Nanobody substitutions against ribosome-binding factor A

The target is ribosome-binding factor A from Candidatus Falkowbacteria, possibly a single domain of the protein.

Target sequence: MSLRTEQFSKLLKRELGEYFLKEIEFPNGCFATITRINVAPDLKYGEVWLSILPEKFVPVALKTISKRIHGFEKKFFKKSSSKFIPKLIFKLDTGESEAEEVERLIAQIQDESNSIK

Starting nanobody: EVQLVESGGGTVQPGGSLRLSCEVSGTDSIIIMIGWDRQAPGKQRELVATIFGETLPEYADSVKGRFAISRDKDKNTVYLEMNNLKPEDTAVYYCDVLLRNLETGKAADSWGQGTQVTVSS

Predicted structure:
């Protein structure tokens, strides 16, 4: 809806992208990027769209993200002194998300991003 | 219900300074982002500066180094210190806020009525 919601999405993409760069070690040859973040109008959810290439690295990259995503939320709350961040919903910006293991790993990331405290 | 009370606009000469303030009241919602947009005649409204949460600012490139945004969390007030003002800074400046009600989950954008800043000799 609003100019502020779009700016919030851009801010979140920058901060999460910096976190990926500084705090997450992906395997050699794995390129994981955030292609966009869309924050829902009610601010309940932020969709985080990922591109992970080559495709063979998708499961390990998702596992790596799931282990580190709670750390992002902790750092982001500290840095901003904010009382709120949308629930992060991770999606793949490709067609390989149909695999059962990939779907399970995406769900695990979302559970980690929703953990209380 | 939510009220945004803006102040501090006026007319100054090039190189002058102004301080805008905006007080937010009438809501139990939390402030996600608060800041300032501006609209000059014949131009699109543009972001000037905003704070996410209490401490994380963003600025338009055209005002970086000249403007400083700050927030007084105790008063729910945001300030914009505008220094080295230029004629192209002439615009109506709007306080705006992105709120979220934690009990209902609803979000709302709200704007003030605007305050005129005029930079002319």

The site on the target combines helical residues, including L3, R4, Q7, F8, L11, R14, F76, K79 and S80, with loop residues such as D42, L43, S82 and F84. Numbering runs sequentially along each chain, with no antibody scheme. All structures and judgments of binding here are predictions, untested by experiment. Each step alters the nanobody and is compared with the parent sequence, the best design up to that point.

Step 1. In CDR1, I30 rests against target K83 and I32 against target F84. What does I30S+I32V do?

Result: The variant is inferior by the score and has no reliable docked position. Both side chains shrink, so lost hydrophobic contact is a plausible cause, but their effects cannot be separated.

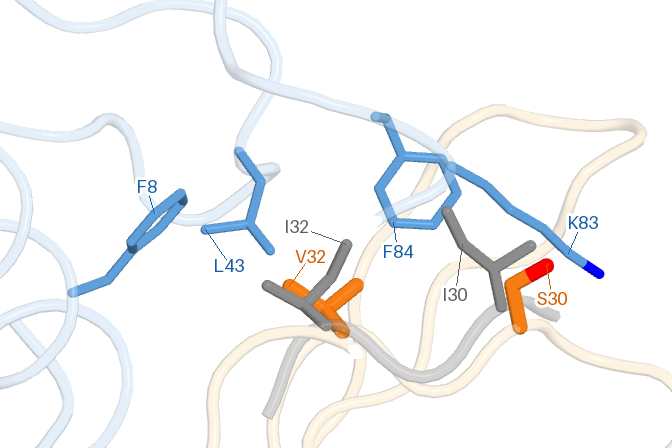
I30S+I32V with target K83 and F84; in the close-ups, old side chains are gray, new ones orange and target residues blue. Dashes in these pictures mark polar contacts in a single prediction; the text follows the consensus of the predictions, so the two can differ.

Step 2. D96 in CDR3 lies against target R4 and forms a salt bridge with it. How does D96S fare?

Result: The score is essentially unchanged, and the parent stays. Serine only grazes R4, so the salt bridge seems dispensable here, perhaps because nanobody D37 also pairs with that arginine.

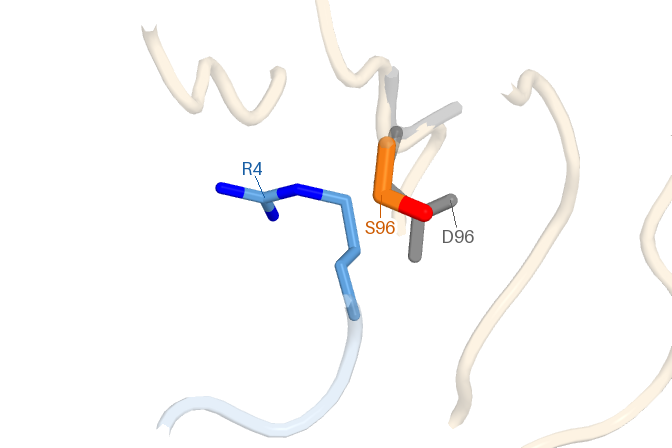
D96S beside target R4.

Step 3. L56 in CDR2 nestles among target L11, F76, K79 and S80. What follows from L56H?

Result: The modelled interaction gets much weaker, with no dependable pose. A flat, polar ring probably suits this largely hydrophobic patch less well than leucine.

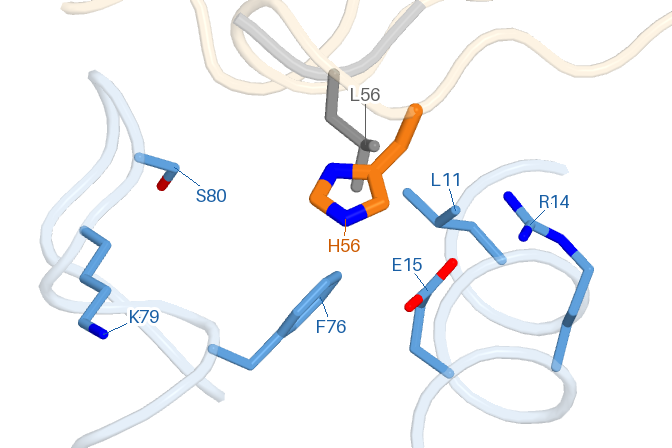
L56H with target L11, F76, K79 and S80.

Step 4. E58 in CDR2 touches target L11 and makes a salt bridge with target R14, while D96 pairs with target R4. What is the effect of E58L+D96S?

Result: The predicted effect is positive, and this becomes the parent sequence. L58 gives up the salt bridge but lies against target Q7, K10 and L11. S96 contacts R4, and framework D37 gains a hydrogen bond to Q7. Since D96S alone was neutral, the gain appears to need L58, whose nonpolar side chain may fit the helix better, though the substitutions could be cooperating.

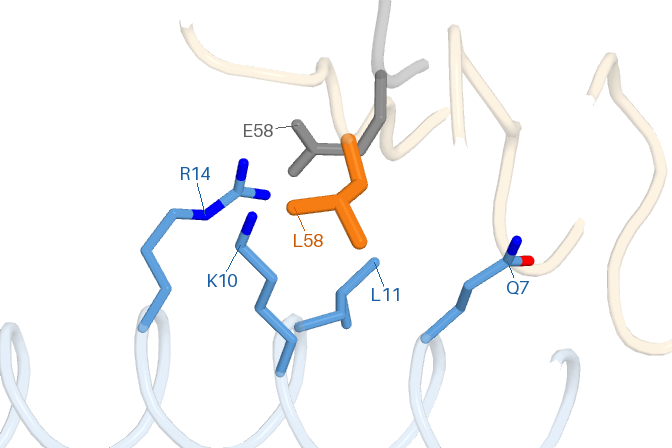
E58L with target Q7, K10, L11 and R14.

Step 5. In CDR3, S96 touches target R4, and L98 sits against target R4 and L43. What happens with S96N+L98V?

Result: By the score the pair is far inferior, and its placement is uncertain. Valine may fall short of L43, or asparagine may crowd R4; either could be responsible.

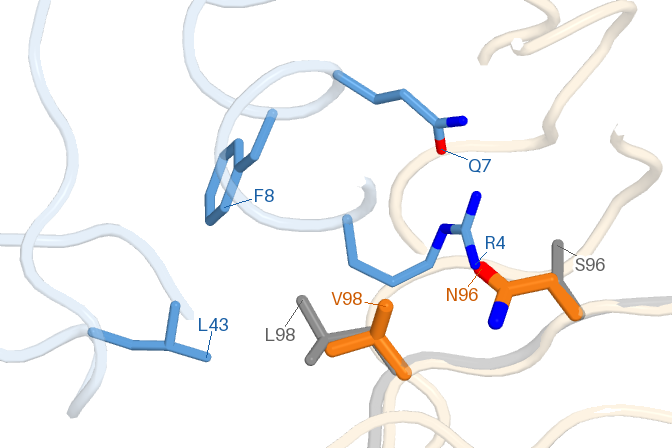
S96N+L98V laid onto the earlier design's pose, with target R4 and L43.

Step 6. M33 in CDR1 lies on target Q7 and F8. How does M33H compare?

Result: The predicted effect is strongly negative, and no convincing complex emerges. Flexible, nonpolar methionine can presumably mould itself against F8 in a way that histidine cannot.

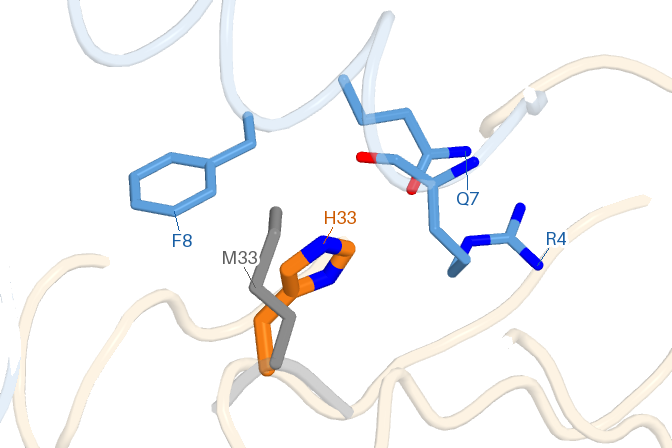
M33H laid onto the earlier design's pose, with target Q7 and F8.

Step 7. In the current parent, I30 of CDR1 has no consistent contact with the target. Does I30E change anything?

Result: The modelled interaction gets stronger, and E30 is carried forward. It only brushes target S82 and F84, which does little to explain the gain. An acid may suit the edge of this lysine-rich stretch of the target, but no salt bridge appears.

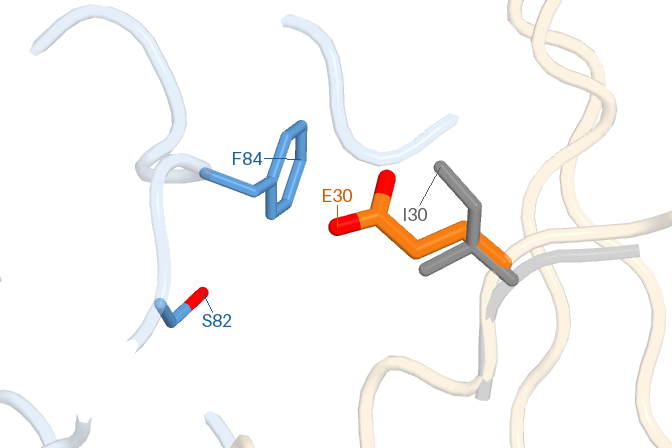
I30E near target S82 and F84.

Step 8. S96 rests against target R4. What does S96D, a return to the starting residue, do?

Result: The variant is far inferior by the score, although aspartate touches R4 and restores the salt bridge. The contacts do not account for this. The same pair of residues scored alike in step 2, so the preference seems to depend on the background, which now includes L58 and E30.

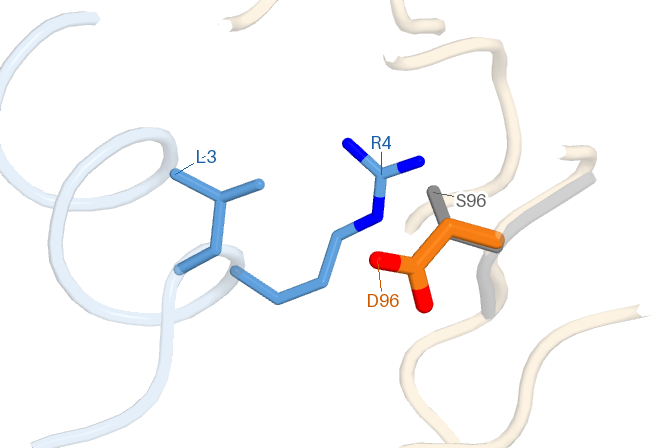
S96D with target L3 and R4.

Step 9. G53 in CDR2 skims target S80 and S82, and V97 in CDR3 is in faint contact with target R4. What comes of G53P+V97I?

Result: The modelled interaction is much weaker, with no trustworthy pose. Proline could distort the CDR2 turn, but a contribution from the larger isoleucine cannot be excluded.

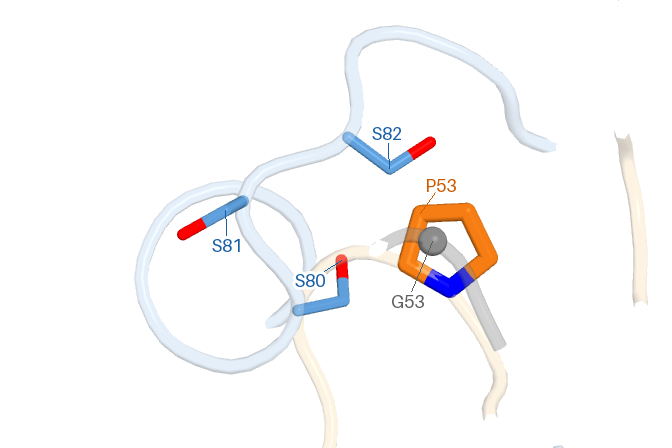
G53P laid onto the earlier design's pose, with target S80, S81 and S82.

Step 10. T55 in CDR2 hydrogen-bonds to the backbone of target K79 and S80. How does T55L fare?

Result: The predicted effect is sharply negative, and the nanobody cannot be placed with confidence. Leucine lacks the hydroxyl that probably anchors the loop at the end of this target helix.

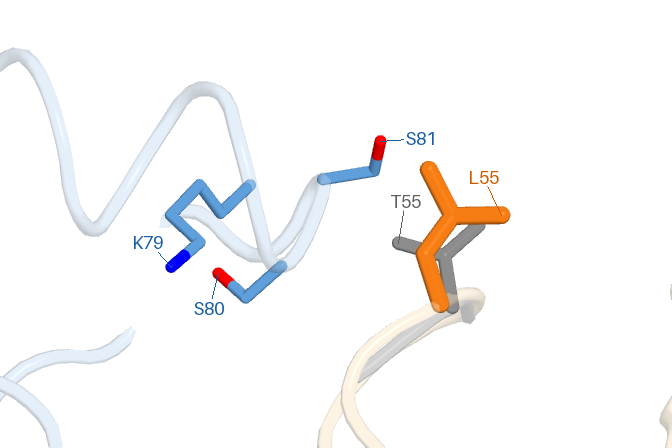
T55L with target K79, S80 and S81.

Step 11. L98 contacts target R4 and L43. What is the effect of L98S alone?

Result: The score is far inferior, and the docking is unresolved. Small, polar serine likely leaves a gap where leucine covered L43 and the aliphatic part of R4.

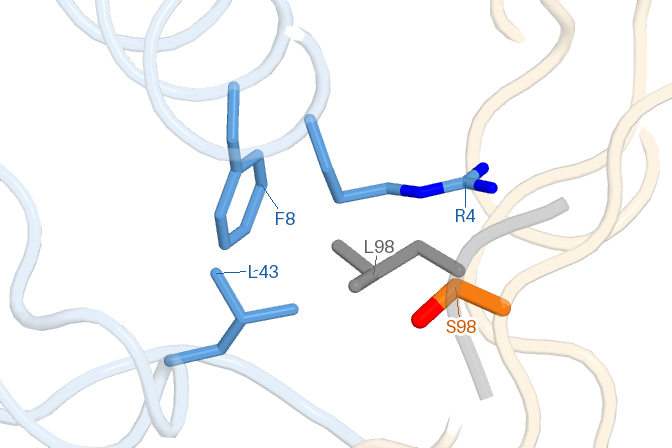
L98S with target R4, F8 and L43.

Step 12. F52 in CDR2 is surrounded by target F8, L11, F76, S80, S82 and F84. What does F52Y do?

Result: The predicted effect is neutral, so F52 stays. Tyrosine keeps most of the contacts but exchanges packing against F84 for a hydrogen bond to its backbone. That bond may just offset the cost of bringing a hydroxyl into a hydrophobic pocket.

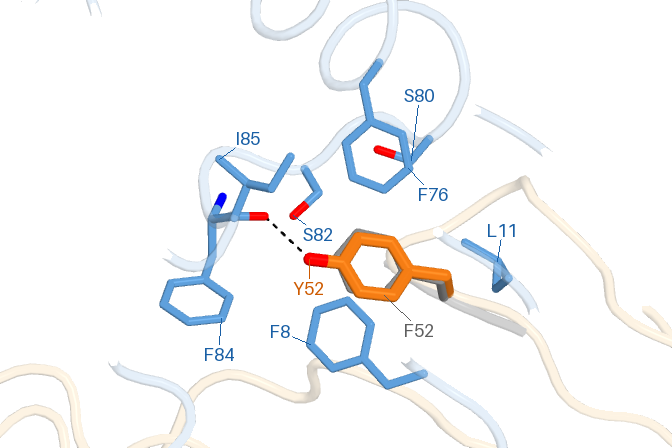
F52Y among target F8, L11, F76, S80, S82 and F84.

Step 13. In CDR3, L98 meets target R4 and L43, and R100 leans on target F84. What follows from L98Y+R100Q?

Result: The modelled interaction weakens greatly, leaving no credible pose. Tyrosine may be too bulky at 98, or glutamine may cover F84 poorly; this step cannot tell which.

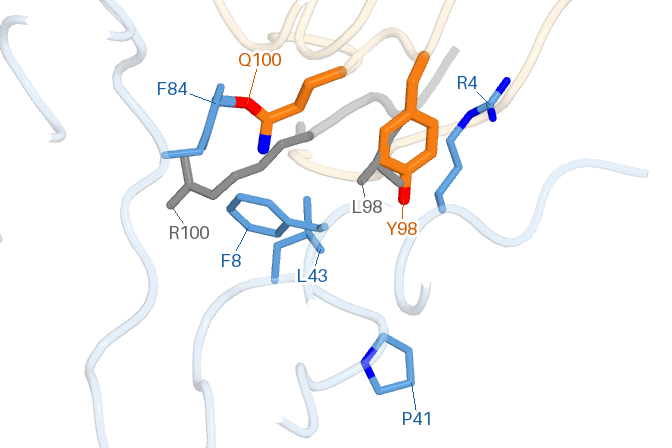
L98Y+R100Q with target R4, L43 and F84.

Step 14. G53 lightly touches target S80 and S82. How does G53T compare?

Result: It is far inferior by the score and finds no settled position. Together with step 9, this suggests that the turn needs glycine's small size or backbone freedom.

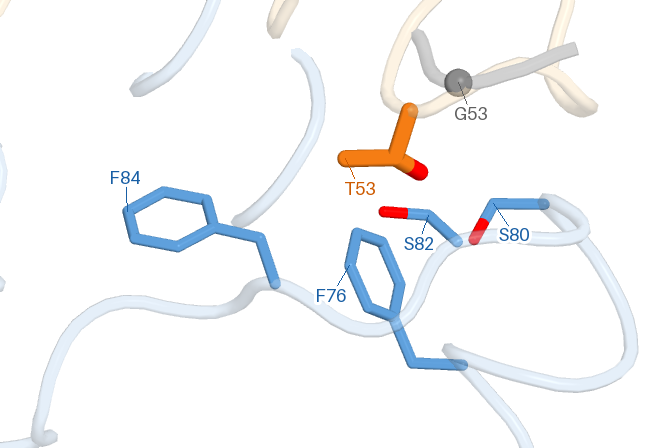
G53T laid onto the earlier design's pose, with target S80, S82 and F84.

Step 15. L56 now contacts target L11, E15, F76, K79 and S80. What happens with L56Y?

Result: The predicted effect is heavily negative, and the binding mode is uncertain. As with histidine, a rigid ring bearing a polar group seems a poor match for the space leucine fills.

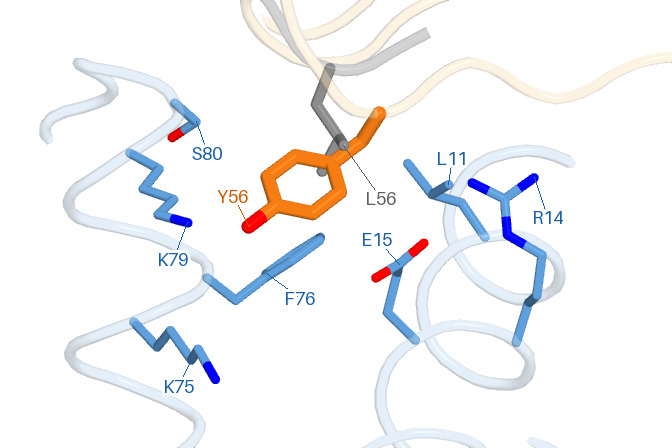
L56Y with target L11, E15, F76, K79 and S80.

Step 16. T55 is hydrogen-bonded to the main chain of target K79 and S80. What does T55Q do?

Result: The modelled interaction gets much weaker. Glutamine keeps the bond to the K79 backbone, lies against K79 and S80, and bonds to target S81, but loses the bond to the S80 backbone. Since leucine also fared badly, threonine's short reach and hydroxyl position probably matter more than polarity alone.

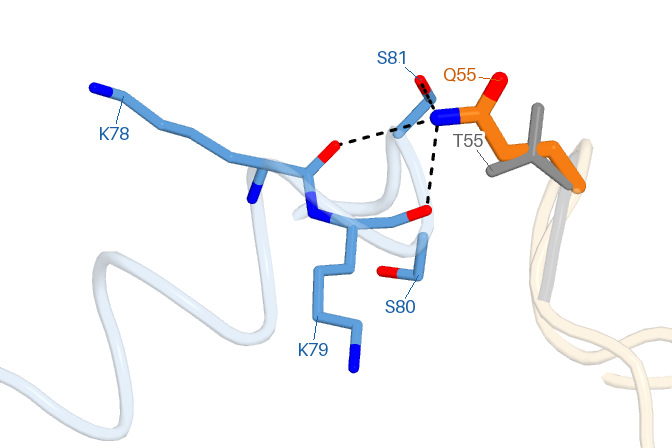
T55Q with target K79, S80 and S81.

Step 17. L98 lies against target R4 and L43. What is the effect of L98I?

Result: The variant is far inferior by the score, with no reliable pose. Isoleucine matches leucine in size and hydrophobicity but branches nearer the backbone, so shape appears decisive. That fits the other variants tried at 98.

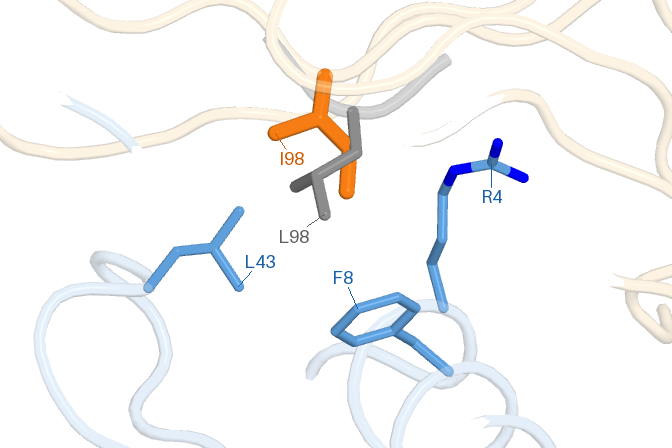
L98I with target R4, F8 and L43.

Step 18. R100 in CDR3 rests on target F84. How does R100L fare?

Result: The variant is superior by the score and becomes the parent sequence. Leucine contacts the same F84, so no new partner explains the gain. It may offer the ring a better nonpolar surface while removing a positive charge near a basic part of the target.

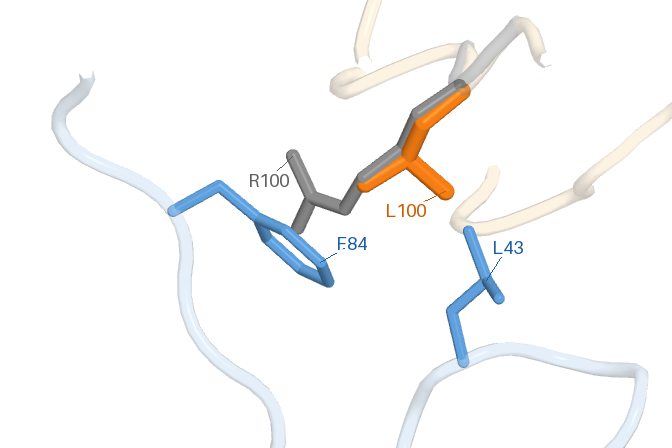
R100L with target L43 and F84.

Step 19. L58 in CDR2 spans target Q7, K10 and L11. What comes of L58I?

Result: The predicted effect is strongly negative. Isoleucine retains only L11, and nanobody F52 loses its contact with target F84. The altered branching probably limits reach along the helix and shifts the CDR2 loop.

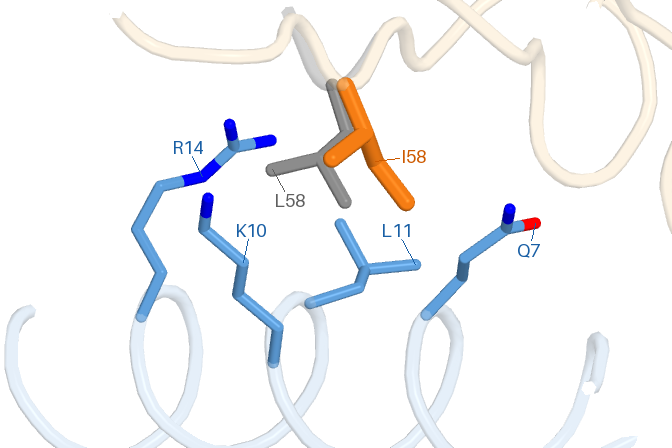
L58I with target Q7, K10, L11 and R14.

The best design overall is the one from step 18, carrying I30E+E58L+D96S+R100L. It is far superior to the start by the score, and its interface is predicted with confidence.

Final nanobody: EVQLVESGGGTVQPGGSLRLSCEVSGTDSEIIMIGWDRQAPGKQRELVATIFGETLPLYADSVKGRFAISRDKDKNTVYLEMNNLKPEDTAVYYCSVLLLNLETGKAADSWGQGTQVTVSS

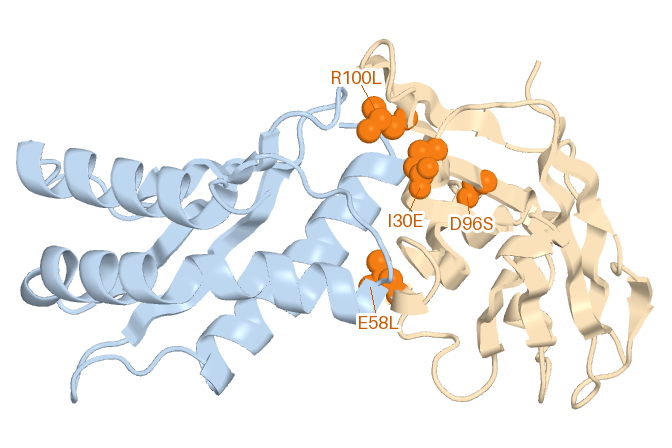
The final complex, with the target pale blue, the nanobody pale orange and side chains that differ from the start as orange spheres.

Against this target, the predictions favor closely fitted nonpolar side chains. The nanobody's core is an aromatic at 52, phenylalanine or tyrosine, facing target F8, L11 and F76, supported by M33 and L56. Leucine is preferred at 58 along the target helix, at 98 against target R4 and L43, and at 100 against target F84, which nanobody I32 also touches.

Among polar contacts, the predictions favor T55 bonding to the backbone of target K79 and S80, with G53 preserved in the turn. Target R4 is met by nanobody D37, which was never varied, and by a small, neutral S96. Glutamate is favored over isoleucine at the peripheral position 30, for unclear reasons.

The models argue against polar rings at 33 and 56, replacing G53 or T55, and treating isoleucine as equivalent to leucine at 58 or 98. Nor does a salt bridge guarantee stronger predicted binding: the best design does without those that E58 and D96 made at the start.